Mutations in an antibody Fv designed against an actinomycete ester cyclase

The surface covered by the antibody Fv lay where strands of the target, an ester cyclase from Actinomycetes, met a helix and nearby loops. It combined a patch of aromatic and aliphatic side chains with polar residues and exposed backbone. All structures and binding outcomes described here were predicted by computation, and none was measured.

Target: MHQELRDFYRLYLEMVNSHEFARIGEFFHDTIDFNGTSLTRDDMAAWMRGNIAAVPDLWLTADEPIVEGSRLAVRIIISGTPQQEWLGLAPNGATVTFSETAFYEVEEGRFRSIRNLMDMDSLRAQLLA

Starting design: VH: EVQLLESGGRLVQPGGSLTLSCAASGFYYLILYDSWLRQAPGKGLEWVSGIKVSSGTTYYAASVKGRFTISRDNSKNTLYLQMNSLTADDTAVYYCAKTLLFLAGSYALVYWGQGTLVTVSS VL: DIQMTQSPSTLSASVGDRVNITCRASQSISNLLAWYQQKPGKAPKFLMYKASVLQTGVPSRFSGSGSGTEFTLTISSLQPDDFATYYCQHTYSPLITFGQGTKVEIK

The two are predicted to dock like this:
Amino acid sequence: MHQELRDFYRLYLEMVNSHEFARIGEFFHDTIDFNGTSLTRDDMAAWMRGNIAAVPDLWLTADEPIVEGSRLAVRIIISGTPQQEWLGLAPNGATVTFSETAFYEVEEGRFRSIRNLMDMDSLRAQLLA
Amino acid sequence: EVQLLESGGRLVQPGGSLTLSCAASGFYYLILYDSWLRQAPGKGLEWVSGIKVSSGTTYYAASVKGRFTISRDNSKNTLYLQMNSLTADDTAVYYCAKTLLFLAGSYALVYWGQGTLVTVSS
Amino acid sequence: DIQMTQSPSTLSASVGDRVNITCRASQSISNLLAWYQQKPGKAPKFLMYKASVLQTGVPSRFSGSGSGTEFTLTISSLQPDDFATYYCQHTYSPLITFGQGTKVEIK
């Protein structure tokens, strides 16, 4: 069970990092609860494609997920060099590195809910320098 | 939990000025667009003004353009509406509302405050 | 500006009735339409977006349909909690407009 969820998360990150967003349905239900708002998996795929368009070298690594039942808590390290406006911030040529903390609920082999927070203060400081 | 709280609504004389503010708490990094809306007593919803969080680009309804100014203090995560040359037609409950960045290309108003009443009367 | 036209303005109905509210846009907005419910003295409540995607906590008796210029909000079996005013909003551009509202009243 817990190793199965860690393997699921590893495969999820592989999909994201390889930009294989057509595979979104392997990891997401048709709708998910994202920070209290219902979104479709097509919305999530479109958002991920937008991130890659803005940051072509975007790369995510994660610490070993903390697993409790069907829930995961993950610290993610995000790096890349923005080439256009990203997350509301103009590029400055820098390669940025910052963290995200995310909590997930997995239901029947797919994400049902996500609660996340990105370290936007760190990102902002790097792009305003 | 995202919470929006408007303040600054009060009774003002015609021709007067007033500033409304909207304080936000909770998760705000992913807000695309901030809006002010109003609803006169017994009337429908009317969008008044909006501002794109990243660029600062502002938009106004024709009924308020030139009299109202929307602004944001990003460091305080606070939205403002400066209202000048007020008339009785501006009497309404004013709401702030926010659009999520993840809904890029969609201006759905996901979070709403509870409103603040502005009354313009002599 | 995109103009939104709702009909009817007022709808009288009984508990258990099927209710349809129509919203028309002055130009194609694809499926970029949201619906809101408002009760007296309260802020509007966000019900759905993209014409048909319900928010968490909205009862399944609510559904939406349409694309292009014509959209419908349906309540399949009206409940006492559903007597309210409903608004459509295009989500197509930053110059936001609403329909005039539809008040659903007890018959």
């Amino acid at each position: 069970m817990h190793q199965e969820l860690r393997d699921f998360y590893r495969l999820y990150l592989e999909m994201v990092n390889s930009h294989e967003f057509a595979r979104i349905g392997e990891f997401f239900h048709d709708t998910i609860d994202f920070n209290g708002t219902s979104l479709t998996r097509d919305d999530m795929a479109a958002w991920m494609r937008g991130n890659i368009a803005a940051v072509p070298d975007l790369w995510l690594t994660a610490d070993e997920p903390i697993v409790e039942g069907s829930r995961l808590a993950v610290r993610i390290i995000i790096s890349g060099t923005p080439q256009q406006e990203w997350l509301g911030l103009a590029p400055n040529g820098a390669t940025v590195t910052f963290s995200e903390t995310a909590f997930y609920e997995v239901e029947e082999g797919r994400f049902r809910s996500i609660r996340n927070l990105m370290d936007m203060d760190s990102l902002r400081a790097q792009l305003l320098a | 939990e995202v919470q929006l709280l408007e303040s600054g609504g009060r009774l003002v004389q015609p021709g007067g000025s007033l500033t409304l503010s909207c304080a936000a708490s909770g998760f705000y990094y992913l807000i695309l667009y901030d809006s002010w809306l109003r609803q006169a007593p017994g009337k429908g919803l009317e969008w008044v003004s909006g501002i794109k969080v990243s660029s600062g680009t502002t938009y106004y309804a024709a009924s308020v353009k030139g009299r109202f100014t929307i602004s944001r203090d990003n460091s305080k995560n606070t939205l403002y509406l400066q209202m000048n040359s007020l008339t009785a037609d501006d009497t309404a409950v004013y709401y702030c509302a926010k659009t999520l960045l993840f809904l890029a290309g969609s201006y759905a108003l996901v979070y709403w405050g509870q409103g603040t009443l502005v009354t313009v009367s002599s | 500006d995109i103009q939104m036209t709702q009909s009817p303005s007022t709808l009288s109905a009984s508990v258990g009735d099927r209710v349809n509210i129509t919203c028309r846009a002055s130009q194609s907005i694809s499926n970029l339409l949201a619906w809101y419910q408002q009760k007296p003295g309260k802020a509007p409540k966000f019900l759905m977006y993209k014409a048909s995607v319900l928010q968490t906590g909205v009862p399944s008796r609510f559904s939406g349909s349409g694309s292009g210029t014509e959209f419908t909000l349906t309540i399949s079996s009206l409940q006492p909690d559903d007597f309210a005013t409903y608004y459509c909003q295009h989500t197509y551009s930053p110059l936001i407009t609403f329909g005039q509202g539809t008040k659903v009243e007890i018959k």

Residues are numbered sequentially along each chain, not by an antibody scheme. H: and L: mark the binder's heavy and light chains, and target residues have no prefix. Each variant was made from the running best and compared with it.

The first variant combined H:F102I with L:T56N and came out ahead of the starting design in the prediction. In CDR-H3, the phenylalanine had rested against the hydrophobic patch of F34, L39 and W47, and the smaller, branched isoleucine kept those partners. In CDR-L2, the asparagine preserved the threonine's hydrogen bonding to S38 and added a bond to D33, as its longer amide side chain plausibly allowed. Elsewhere, H:Y29 gained a hydrogen bond to the N35 backbone, and H:L30 met L87 and M120. Either mutation could have been responsible, and both were carried forward.

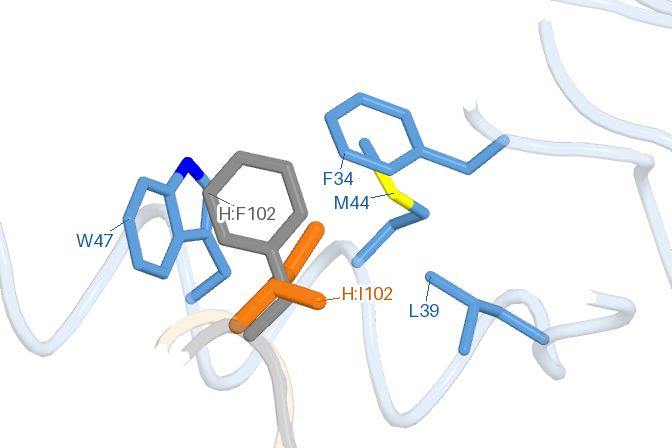
H:F102I is shown with F34, L39, M44 and W47, with the old side chain gray, the new one orange and target residues blue. Here and below, any dashes link polar atoms that lie close in one sampled model; the text counts only contacts that most of the models share.

H:L32K, H:A104T and L:V53Y together also moved ahead in the prediction. Position H:32, in CDR-H1, had no steady target contact before or after, while the new threonine in CDR-H3 brushed W47. In CDR-L2, the valine had touched T40, and the larger tyrosine extended to T31 as well. H:I102 additionally reached M44. Broader packing may explain the gain, although no single mutation could be credited. All three entered the running best.

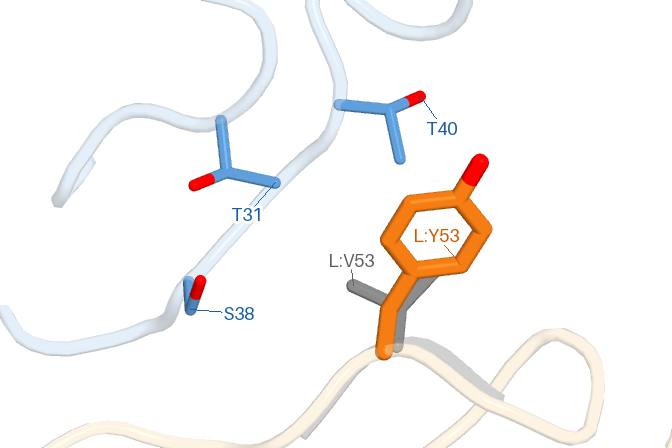
L:V53Y is shown beside target residues T31, S38 and T40.

With L:Y92G alone, the design came out ahead in the prediction. Neither tyrosine nor glycine at this CDR-L3 position made steady contact with the target, so the contacts did not explain the result. The glycine was retained.

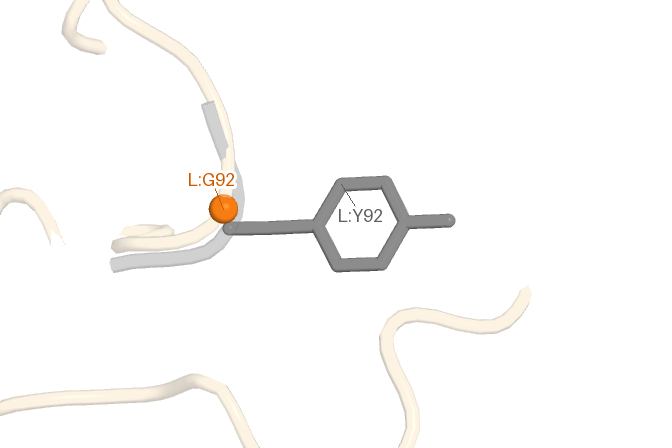
L:Y92G is shown with no target residue near enough to be drawn.

H:I102L put the next variant far behind in the prediction. Leucine still lay against F34, L39 and W47 but lost M44. Contacts of H:S54 with G88 and H:L101 with L87 also disappeared, while H:L30 met W47 and H:T104 settled against A46. Because leucine and isoleucine differ in branching rather than size, the patch seemed sensitive to shape as well as hydrophobicity. Isoleucine stayed.

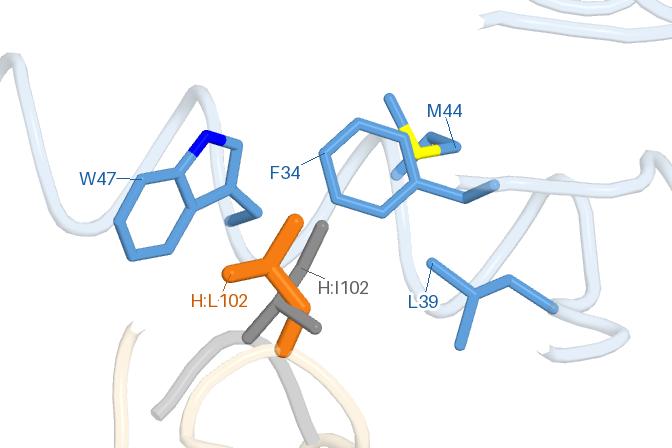
H:I102L is shown among target residues F34, L39, M44 and W47.

A variant pairing H:Y29L with L:I96A came out about level with the running best. Leucine in CDR-H1 remained against N35 but gave up the tyrosine's hydrogen bond to its backbone, suggesting that this bond was dispensable. Position L:96, in CDR-L3, had no steady target contact with either side chain. Neither mutation was adopted.

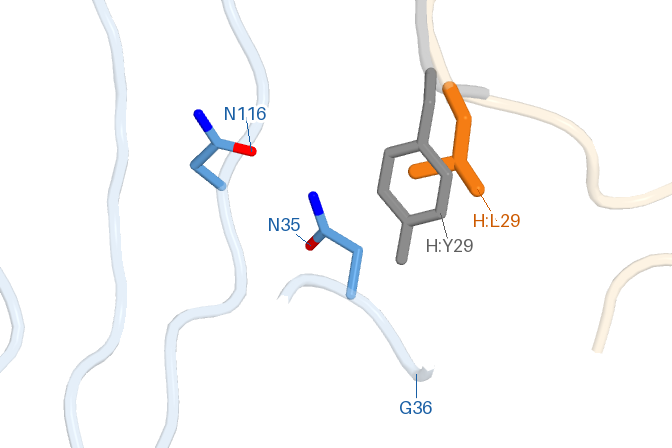
H:Y29L is shown near target residues N35, G36 and N116.

The prediction placed H:T104F with L:N56Y far behind. In the running best, the threonine grazed A46 and W47, while the asparagine by then hydrogen-bonded to D33 and the G36 backbone. The variant could not be positioned reliably on the target, so its contacts were unknown. Crowding by either aromatic ring, or loss of the asparagine's bonds, might have contributed. Both mutations were discarded.

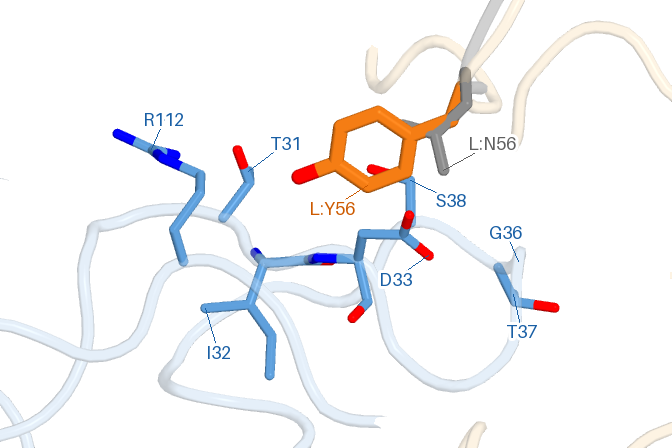
L:N56Y is shown with nearby target residues, including D33, G36, T37 and S38.

H:L100E and H:I102L, made together, fell far behind in the prediction. H:L100 had rested against T37, which the glutamate only skimmed. The leucine at H:102 kept all of isoleucine's partners this time, including M44. L:Y53 lost T31, while H:Y29 gained a hydrogen bond to N116 and contact with M118. Exchanging nonpolar packing for a charge may have been costly, but H:I102L had already caused a large setback alone, leaving the glutamate's share uncertain. The running best was unchanged.

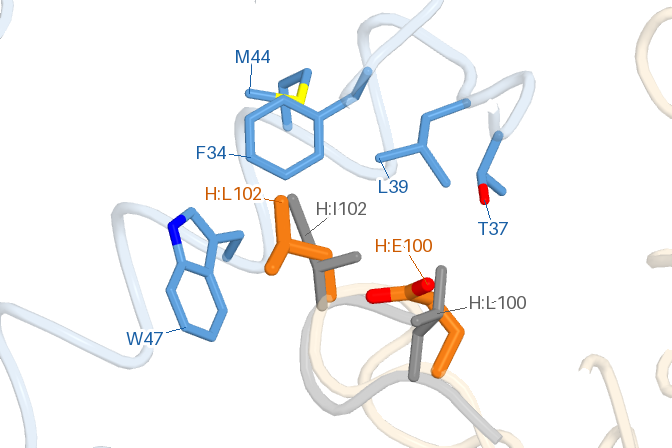
H:L100E and H:I102L are shown with target residues F34, T37, L39, M44 and W47.

Combining H:I102E with H:T104F likewise left the design far behind in the prediction. Glutamate stayed against F34 and W47 but lost L39 and M44. The phenylalanine lay against A46, and H:L30 reached W47. Burying a carboxylate in a hydrophobic patch strips away its water without compensation, which offered a likely explanation. However, H:T104F had now appeared in two large setbacks and could also have contributed. Neither mutation was kept.

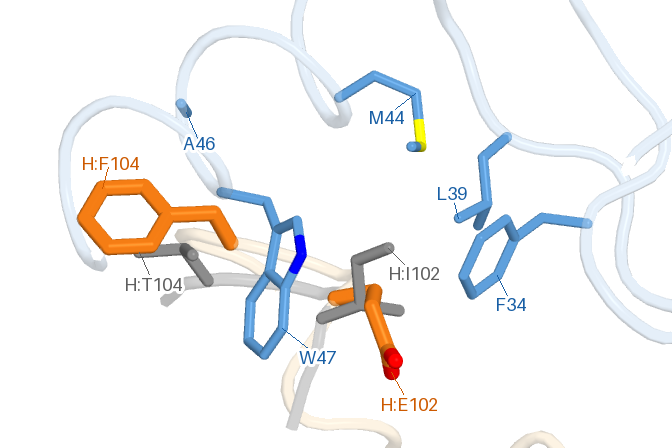
H:I102E and H:T104F are shown with target residues F34, L39, M44, A46 and W47.

H:Y29Q with L:L54Y finished roughly even in the prediction. Glutamine, whose amide can donate and accept hydrogen bonds, preserved both the contact with N35 and the bond to its backbone, and it also touched F34. At L:54 in CDR-L2, leucine and tyrosine alike made only glancing contact with S38. The interface changed little, and the running best stood.

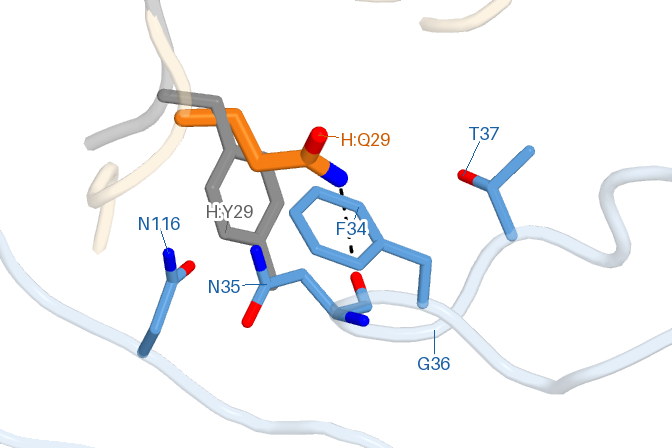
H:Y29Q is shown beside target residues F34, N35, G36, T37 and N116.

A variant carrying H:S54F, H:L101Y and L:Y49E came out far behind in the prediction. The serine in CDR-H2 had hydrogen-bonded to E85 and sat against G88, and the leucine in CDR-H3 had touched W47 and L87. The framework tyrosine had lain against L39 and D43, bonding to D43 and the T40 backbone. No dependable arrangement of the new complex emerged. The larger rings may have crowded the target, and glutamate may have repelled D43, but these effects could not be separated. None of the mutations was retained.

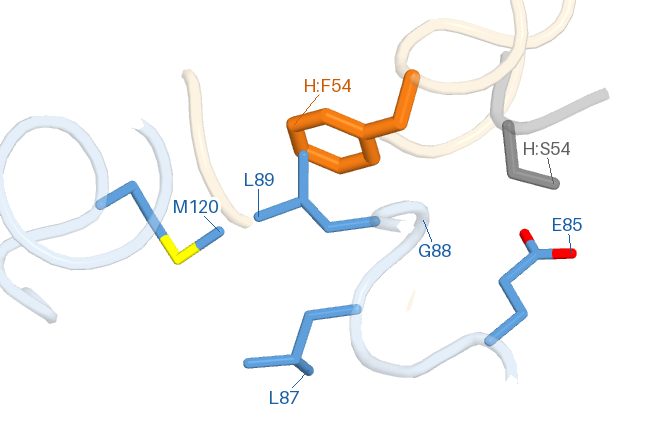
H:S54F is shown with target residues E85, L87, G88, L89 and M120.

On its own, L:Q55Y dropped the design far behind in the prediction. This CDR-L2 glutamine had lain against S38 and hydrogen-bonded to its backbone, whereas the variant gave no trustworthy placement on the target. A rigid, bulky ring probably could not reproduce the flexible amide's approach to the strand. Glutamine was kept.

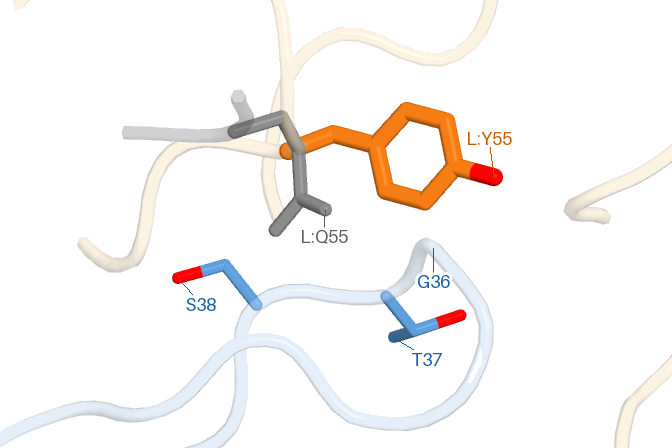
L:Q55Y is shown alongside target residues G36, T37 and S38.

H:Y111G left the prediction essentially unchanged. The tyrosine in CDR-H3 had only brushed N35 and T37, and glycine made no lasting contact. Those light touches apparently contributed little, and the mutation was not carried forward.

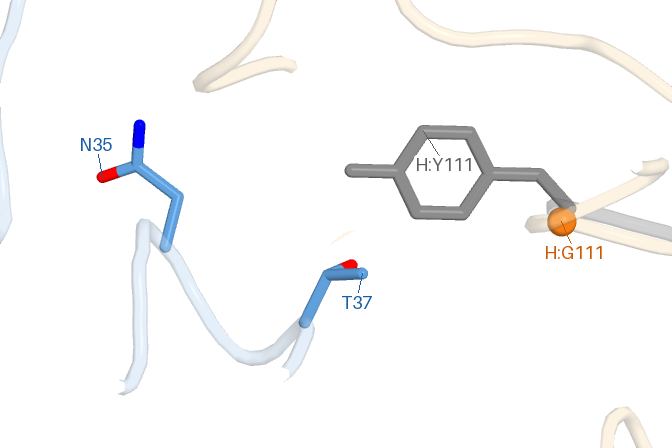
H:Y111G is shown near target residues N35 and T37.

Together, H:Y29L, H:S106N and L:Y49L came out about level in the prediction. Leucine at H:29 again touched N35 without the backbone bond, and H:106 in CDR-H3 had no steady target contact either way. Leucine at L:49 kept L39 but lost the tyrosine's interactions with T40 and D43. Those interactions were either dispensable here or offset by other changes. The running best remained in place.

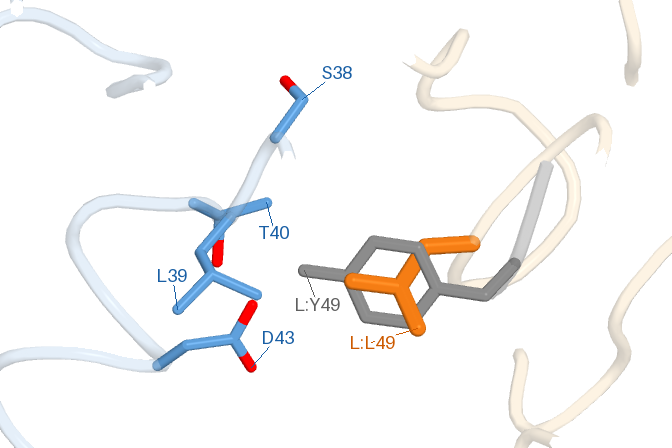
L:Y49L is shown with target residues S38, L39, T40 and D43.

The single mutation L:Y49F came out behind in the prediction and was not kept. Phenylalanine lay against S38 and L39 but, lacking the hydroxyl, bonded to neither T40 nor D43. Leucine had lost the same bonds without an evident penalty, so their loss was an incomplete explanation. Perhaps a ring suited this partly polar site only when it bore a hydroxyl, or perhaps the mutations accompanying leucine had masked a cost.

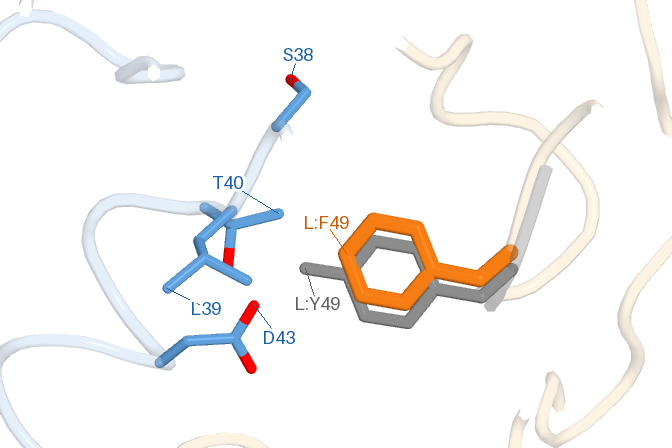
L:Y49F is shown beside target residues S38, L39, T40 and D43.

The overall best design was the third variant, carrying H:L32K, H:F102I, H:A104T, L:V53Y, L:T56N and L:Y92G. It came out far ahead of the start in the prediction, with moderate confidence in its modelled interface.

Final design: VH: EVQLLESGGRLVQPGGSLTLSCAASGFYYLIKYDSWLRQAPGKGLEWVSGIKVSSGTTYYAASVKGRFTISRDNSKNTLYLQMNSLTADDTAVYYCAKTLLILTGSYALVYWGQGTLVTVSS VL: DIQMTQSPSTLSASVGDRVNITCRASQSISNLLAWYQQKPGKAPKFLMYKASYLQNGVPSRFSGSGSGTEFTLTISSLQPDDFATYYCQHTGSPLITFGQGTKVEIK

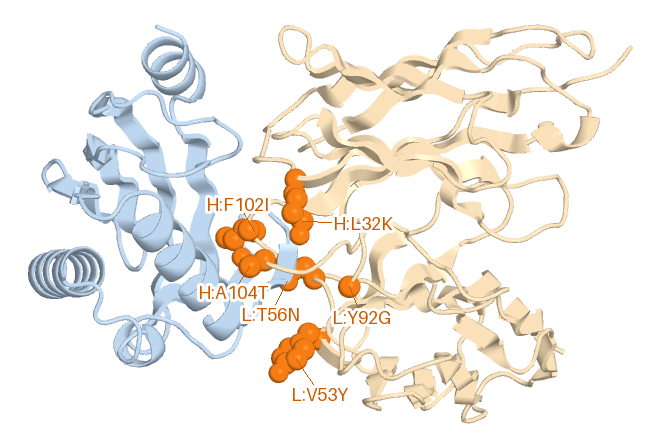
The whole final complex is shown with the target pale blue, the binder pale orange and side chains that differ from the start as orange spheres.

Against this target, the predictions favored a hydrophobic CDR-H3 beside a largely polar CDR-L2. Isoleucine at H:102 covered F34, L39, M44 and W47, flanked by leucines at H:100, H:101 and H:103. Along the target's strand, glutamine was preferred to tyrosine at L:55, where it bonded to the S38 backbone, and tyrosine to phenylalanine at L:49, next to the salt bridge between L:K50 and D43. Asparagine at L:56 and tyrosine at L:53 belonged to favorable combinations but were never isolated, whereas glycine at L:92 helped on its own without steady target contact. H:29, L:54 and H:111 appeared tolerant of the changes tried. The predictions argued most clearly against leucine at H:102 and tyrosine at L:55. With less certainty, because the mutations came in groups, they also disfavored glutamate at H:100, H:102 or L:49 and aromatic side chains at H:54, H:101, H:104 or L:56.